# Designing a nanobody against an archaeal HEPN domain-containing protein

Target, a HEPN domain-containing protein from Archaea: MNEYLLEAREELKRLEHIIYVSLKYSRTVDILINALNRLVSVFDLIIEAFLEQAKEQSRLDALPKSPALRATRVMELYPDDAELQKYMTFYGFLKMVLKLPQLKREEYRRHVTLIVELDHCTAEIDIDNLVNCERFAKDFFTYAWKTIVGLPEED

Starting nanobody, numbered sequentially like the target: QVQLVESGGGLVQAGGSLRLSCAASGYISDDNVMGWFRQAPGKEREGVAAMGLNQLIRLYADSVKGRFTISRDKGKNTVYLQMDSLKPEDTATYYCAASSNGIGFEDFDHWGQGTQVTVSS

The predicted pose of the binder on its target:
Amino acid sequence: MNEYLLEAREELKRLEHIIYVSLKYSRTVDILINALNRLVSVFDLIIEAFLEQAKEQSRLDALPKSPALRATRVMELYPDDAELQKYMTFYGFLKMVLKLPQLKREEYRRHVTLIVELDHCTAEIDIDNLVNCERFAKDFFTYAWKTIVGLPEED
Amino acid sequence: QVQLVESGGGLVQAGGSLRLSCAASGYISDDNVMGWFRQAPGKEREGVAAMGLNQLIRLYADSVKGRFTISRDKGKNTVYLQMDSLKPEDTATYYCAASSNGIGFEDFDHWGQGTQVTVSS
């Protein structure tokens, strides 16, 4: 069993708790950021799961040392996988957003919003966006499970 | 094929508001990005606002941030652009567009015919 997929599933449970419990009681940008960092951790683990499979298939000698190197390497190993490209594009964007200066709008309200200023545009992330990000991460996990294990995760 | 139909343009005084709608018909998925672009006479077309139909993130051009809001009807392939605090420099033809992948203002391959927005002083 791929241990990284099992860890990713546990990380998804922690993300779910932030979204549906912590944000219900404290609607702050700091909690939105915590959820986004947890989301990065989910993606990191799924990327490691793909690389572990590639290593077992003798397509990779060793896991790269950093998350950035792992993300680069997984795309090199699966160059024709359009589904994986979709998830990796979001992962790269998410990591960039988390490193840039952050502004806050409407804290303690239902419409609390993380605002990130890019070079020529502004990204906005609220609770509804975050719920959809969790769904997207679950879809990525399901895709990885199907690709690596070969059967749908049992409900 | 995807068809995009804009509505809601018109003439408005500075400081006023308009709401644009874009309905997509034909095949489109939640992985697609929909956005709004604008072009004033003699200017290059520029991105205004974009979001994926899976609603992961919303993006705004710096010239409209805080004044314009992009949104989507749940379960429909319709996006809206709420334009508040309009300025004469917002005068342009506004186009709805769709992309089959990506994030941001890149690689849009389906375009509406446009709707005119005119902001008078």

All structures and binding changes here are computed predictions, not measurements.

## 1. R58Q/I103W

In the nanobody, CDR2's Arg58 forms salt bridges with target Glu124 and Asp126, and CDR3's Ile103 packs against target Thr89, Phe90 and Phe93. R58Q/I103W is expected to leave the complex about as stable, and is not kept. Gln58 loses the salt bridges but retains a backbone hydrogen bond to Glu124, while Trp103 covers the same patch. The charge at 58 may be dispensable.

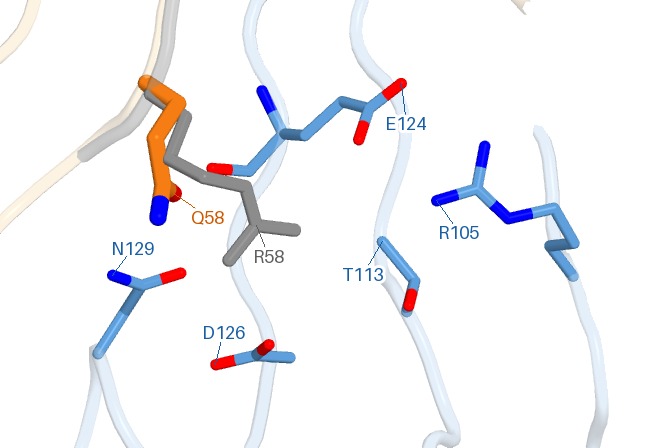
R58Q near target Glu124, Asp126 and Asn129, with the old side chain gray, the new one orange and target residues blue. Here and below, any dashes link polar atoms that lie close in one sampled model; the discussion ignores those that don't recur across predictions.

## 2. D31L/L56G

CDR1's Asp31 pairs with target Lys86, and CDR2's Leu56 lies against target Phe90, Asn132, Cys133 and Phe136. D31L/L56G improves predicted binding and becomes the best design so far. Leu31 finds no steady partner, but Gly56 hydrogen-bonds through its backbone to target Asn129. Binder Gln55 now reaches Phe90 and Cys133, and Asn54 reaches Phe136, suggesting that glycine lets the loop settle closer.

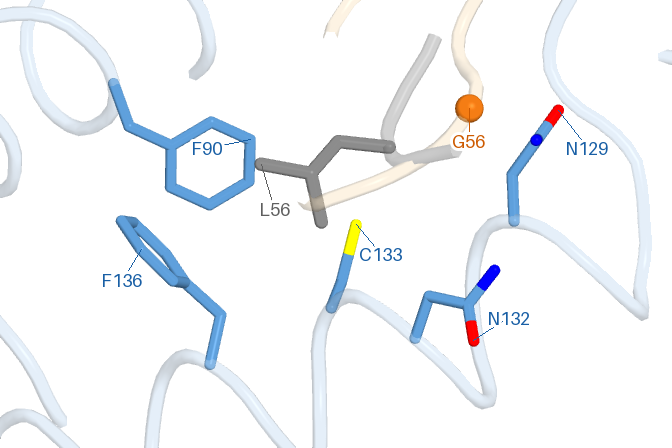
L56G with target Phe90, Asn129, Asn132, Cys133 and Phe136.

## 3. G56T/N101L

Gly56 bonds to target Asn129, and CDR3's Asn101 rests on target Gln85. The predicted effect of G56T/N101L is that binding gets weaker, so both changes are dropped. Leu101 still meets Gln85. Thr56 gains packing but loses the hydrogen bond, and binder Gln55 leaves target Phe90 and Cys133, perhaps displaced by the added side chain.

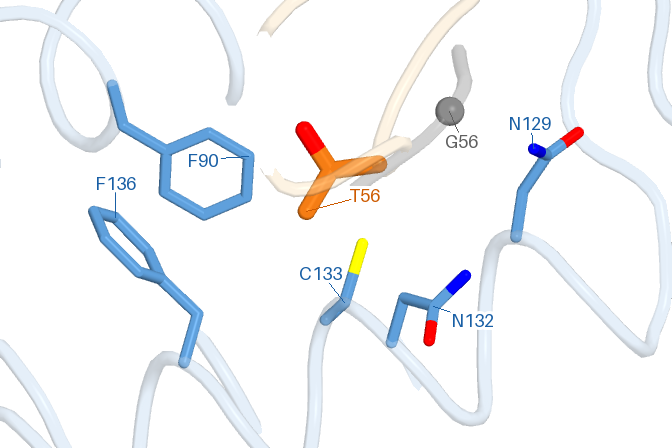
G56T with target Phe90, Asn129, Asn132 and Cys133.

## 4. D30S/G104L

Neither Asp30 in CDR1 nor Gly104 in CDR3 has a steady target contact. D30S/G104L is expected to strengthen the complex and becomes the best design so far. Ser30 only grazes target Lys86, whereas Leu104 packs against target Phe93, Met96 and Leu118. Covering this hydrophobic surface plausibly explains the gain, though the changes are not tested separately.

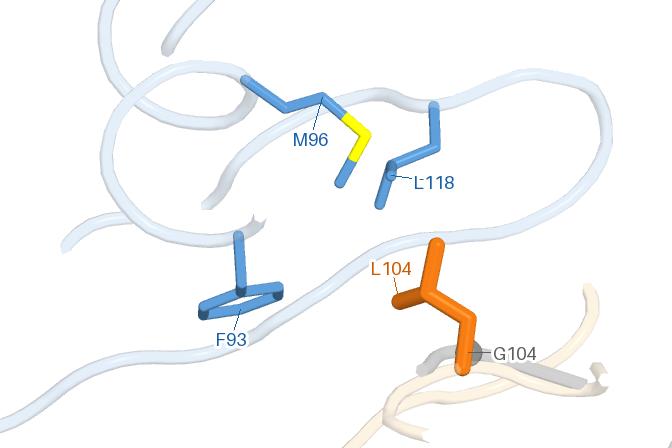
G104L with target Phe93, Met96 and Leu118.

## 5. S29M/L31K

In CDR1, Ser29 makes a backbone hydrogen bond to target Lys86, which Leu31 just brushes. S29M/L31K hardly moves predicted binding and is set aside. Both new residues only skim Lys86, while binder Asn101 gains a hydrogen bond to target Thr89. These CDR1 positions seem to contribute little.

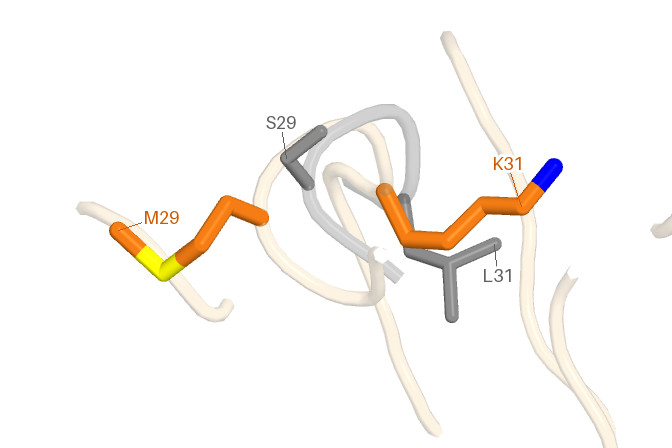
S29M/L31K, with no target residue close enough to draw.

## 6. I57F/I103K

CDR2's Ile57 sits against target Phe93, Ile125 and Asn129, and Ile103 against target Thr89, Phe90 and Phe93. The modelled effect of I57F/I103K is that binding gets much weaker, and the candidate is discarded. Phe57 extends to target Phe90 and Cys133, but Lys103 makes no lasting contact. Lysine's charge probably suits the aromatic patch poorly, and the ring at 57 may also crowd its site.

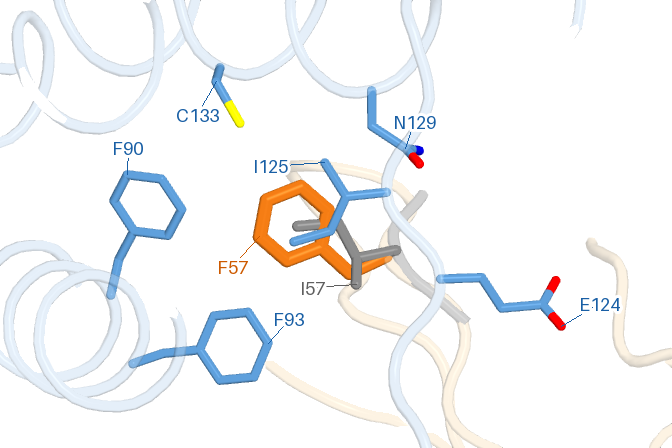
I57F with target Phe90, Phe93, Ile125, Asn129 and Cys133.

## 7. I57L/R58F

Ile57 occupies that same site, and Arg58 pairs with target Glu124 and Asp126. I57L/R58F is expected to weaken the complex greatly and is not kept. Leu57 shifts from target Asn129 toward Phe90 and Cys133, while Phe58 retains the backbone bond but no salt bridges. Binder Gln55 loses its hydrogen bonds to target Asn129 and Asn132, so either change may unseat the loop.

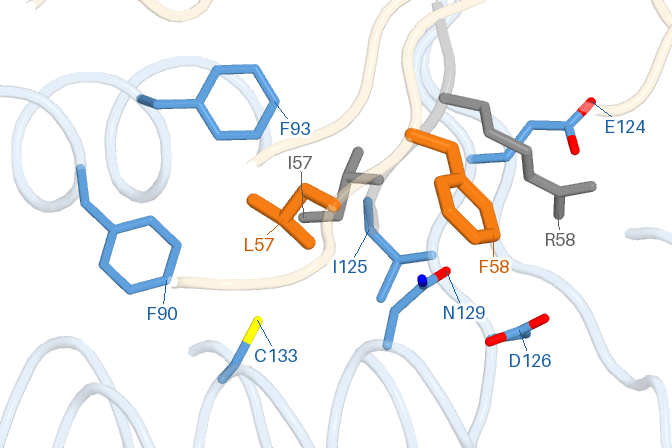
I57L/R58F with target Phe90, Phe93, Glu124, Ile125, Asp126 and Asn129.

## 8. S29G/R58K

Ser29 bonds to target Lys86, and Arg58 to target Glu124 and Asp126. S29G/R58K leaves predicted binding about level, and the best design so far stands. Gly29 scarcely reaches Lys86, and Lys58 keeps only the backbone bond to Glu124. As with glutamine, losing the salt bridges appears to cost little.

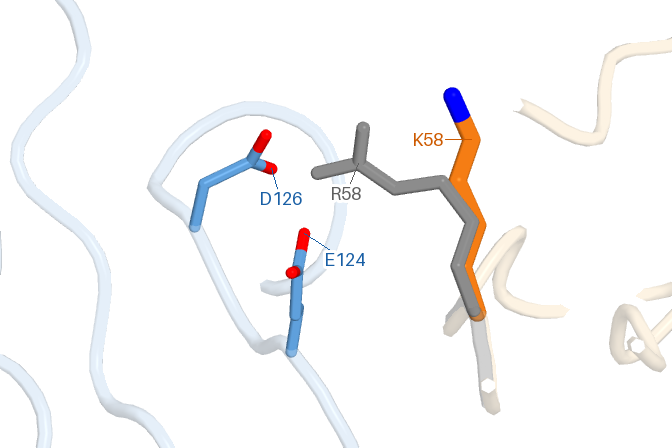
R58K with target Glu124 and Asp126.

## 9. I57K/I103F

Ile57 and Ile103 both pack against target Phe93 and nearby residues. The computed effect of I57K/I103F is that binding gets far weaker, so the candidate is dropped. No reliable bound arrangement emerges, leaving the new contacts unknown. A charge in the largely hydrophobic site at 57 is the likelier cause, since 103 has already tolerated an aromatic ring.

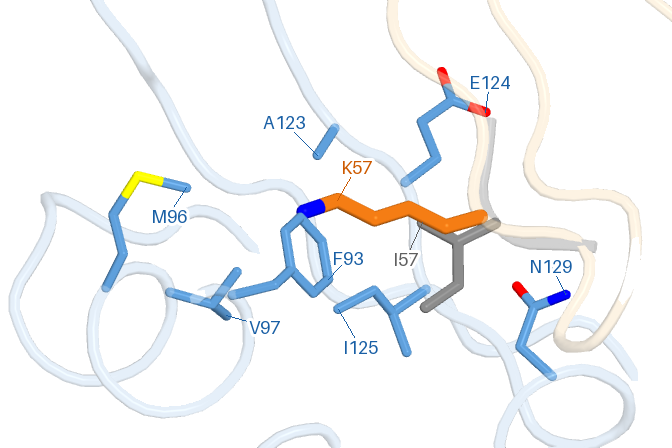
I57K laid onto the earlier design's pose, with target Phe93, Met96, Val97, Ala123 and Ile125.

## 10. N32G/G56A

CDR1's Asn32 lightly touches target Thr89, and Gly56 bonds to target Asn129. N32G/G56A is expected to weaken the complex sharply and is discarded. Gly32 has no steady contact. Ala56 meets target Phe90 but loses the hydrogen bond, and binder Gln55 again leaves Phe90 and Cys133. Even a methyl group may disturb this loop, although N32G could share the cost.

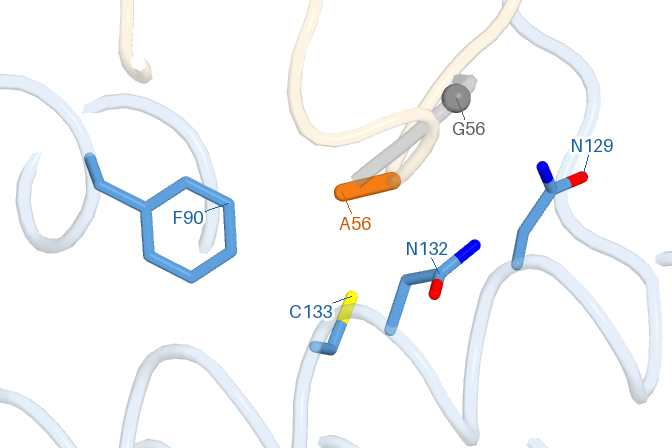
G56A with target Phe90, Asn129, Asn132 and Cys133.

## 11. S29P/L104P

Ser29 bonds to target Lys86, while Leu104 covers target Phe93, Met96 and Leu118. S29P/L104P impairs predicted binding and is not kept. Pro29 loses contact, Pro104 only grazes Phe93, and binder Ile103 slips off target Thr89. Lost hydrophobic packing is a likely reason, and proline may also distort either loop.

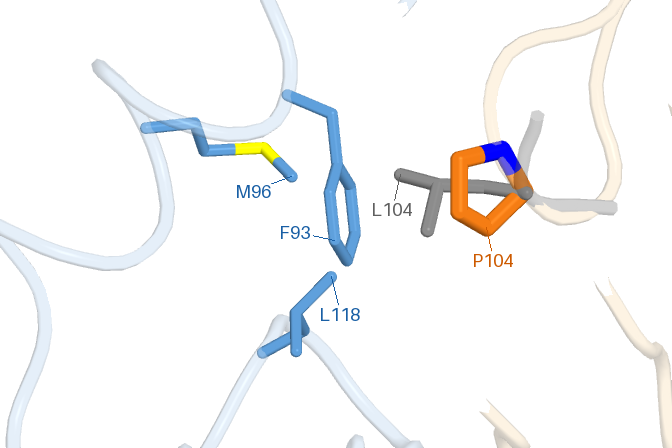
L104P with target Phe93, Met96 and Leu118.

## 12. N32V/I103Y

Asn32 brushes target Thr89, and Ile103 packs on target Thr89, Phe90 and Phe93. The predicted effect of N32V/I103Y is that binding gets stronger, making this candidate the best design so far. Val32 packs against target Lys86, and Tyr103 keeps isoleucine's partners, although binder Leu59 and Asp62 lose contact with target Cys121. Valine may suit lysine's hydrocarbon stem, and tyrosine the aromatic patch, but their shares cannot be separated.

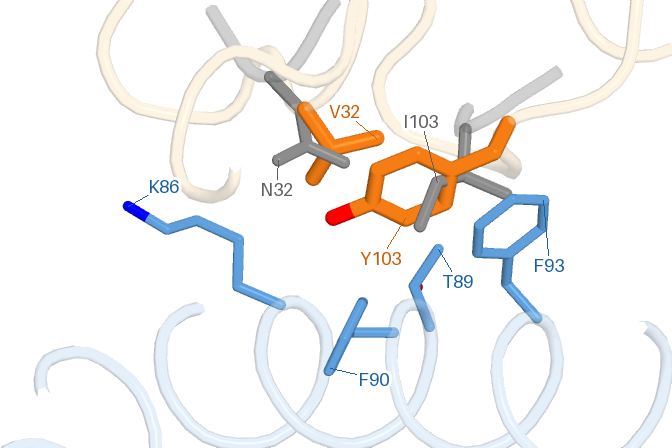
N32V/I103Y with target Lys86, Thr89, Phe90 and Phe93.

## 13. L59I/N101I

CDR2's Leu59 rests on target Ala123, and Asn101 lies at the fringe of target Thr89. L59I/N101I is expected to leave the complex about as stable, and is set aside. Ile101 stays peripheral, while Ile59 adds target Phe93, Leu118 and Cys121. The contacts do not explain why this extra packing brings no gain.

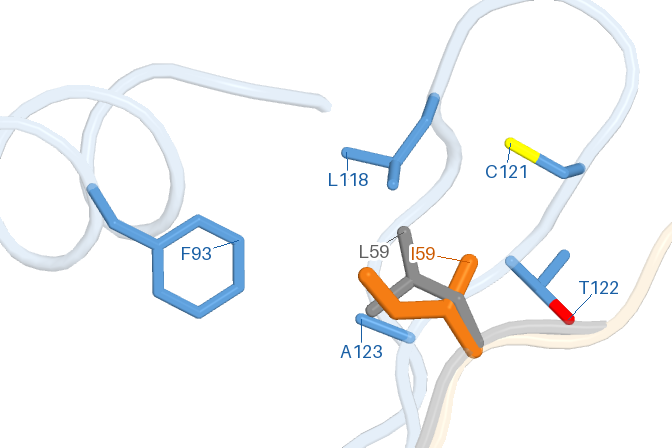
L59I with target Phe93, Leu118, Cys121 and Ala123.

## 14. S29R/S100T

Ser29 bonds to target Lys86, and CDR3's Ser100 grazes target Thr89. S29R/S100T makes little difference to predicted binding and is not kept. Thr100 remains marginal, and Arg29 trades the hydrogen bond for a salt bridge with target Glu83. Such an ion pair may add little if it stays exposed to water.

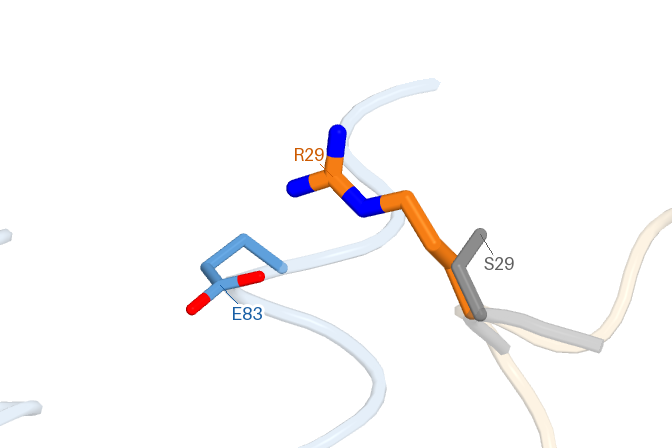
S29R with target Glu83.

## 15. I57M/L59R

Ile57 contacts target Phe93, Ile125 and Asn129, and Leu59 contacts target Ala123. The modelled effect of I57M/L59R is that binding gets weaker, and the candidate is dropped. Met57 exchanges Phe93 for target Phe90, while Arg59 spreads onto Phe93 and target Thr122. Methionine may fit less snugly than isoleucine, and arginine brings charge to a hydrophobic surface.

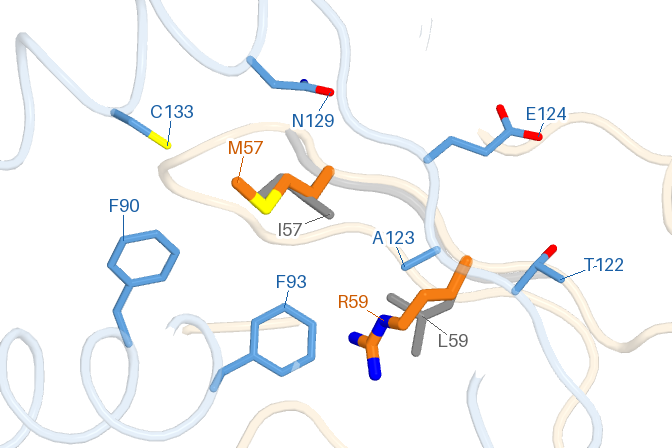
I57M/L59R with target Phe90, Phe93, Thr122, Ala123 and Asn129.

## What the predictions favor

Candidate 12 is the best overall, carrying D30S/D31L/N32V/L56G/I103Y/G104L. Its modelled interface is confident, and its predicted binding is far stronger than the starting nanobody's.

Final sequence: QVQLVESGGGLVQAGGSLRLSCAASGYISSLVVMGWFRQAPGKEREGVAAMGLNQGIRLYADSVKGRFTISRDKGKNTVYLQMDSLKPEDTATYYCAASSNGYLFEDFDHWGQGTQVTVSS

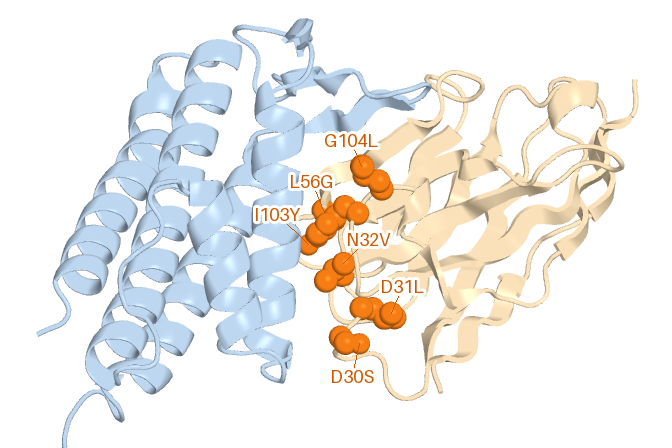
The final complex, with the target pale blue, the nanobody pale orange and side chains that differ from the start as orange spheres.

The predictions favor hydrophobic cover for the target's helical face around Phe90, Phe93 and Met96. The binder supplies it with isoleucine at 57, tyrosine at 103 and leucine at 104, while Val32 packs on target Lys86. Glycine at 56 appears to let binder Gln55 lie close and hydrogen-bond to target Asn129 and Asn132.

Along the target's strand, backbone pairing seems more important than salt bridges: binder Arg58, Tyr60 and Asp62 bond to target Glu124, Thr122 and His120, respectively. Position 58 tolerates glutamine or lysine, and positions 29 and 31 are permissive.

Because changes come in pairs, individual effects remain inferences. With that caution, the predictions favor keeping Ile57 and avoiding a side chain at 56, lysine at 103, arginine at 59 and proline at 104.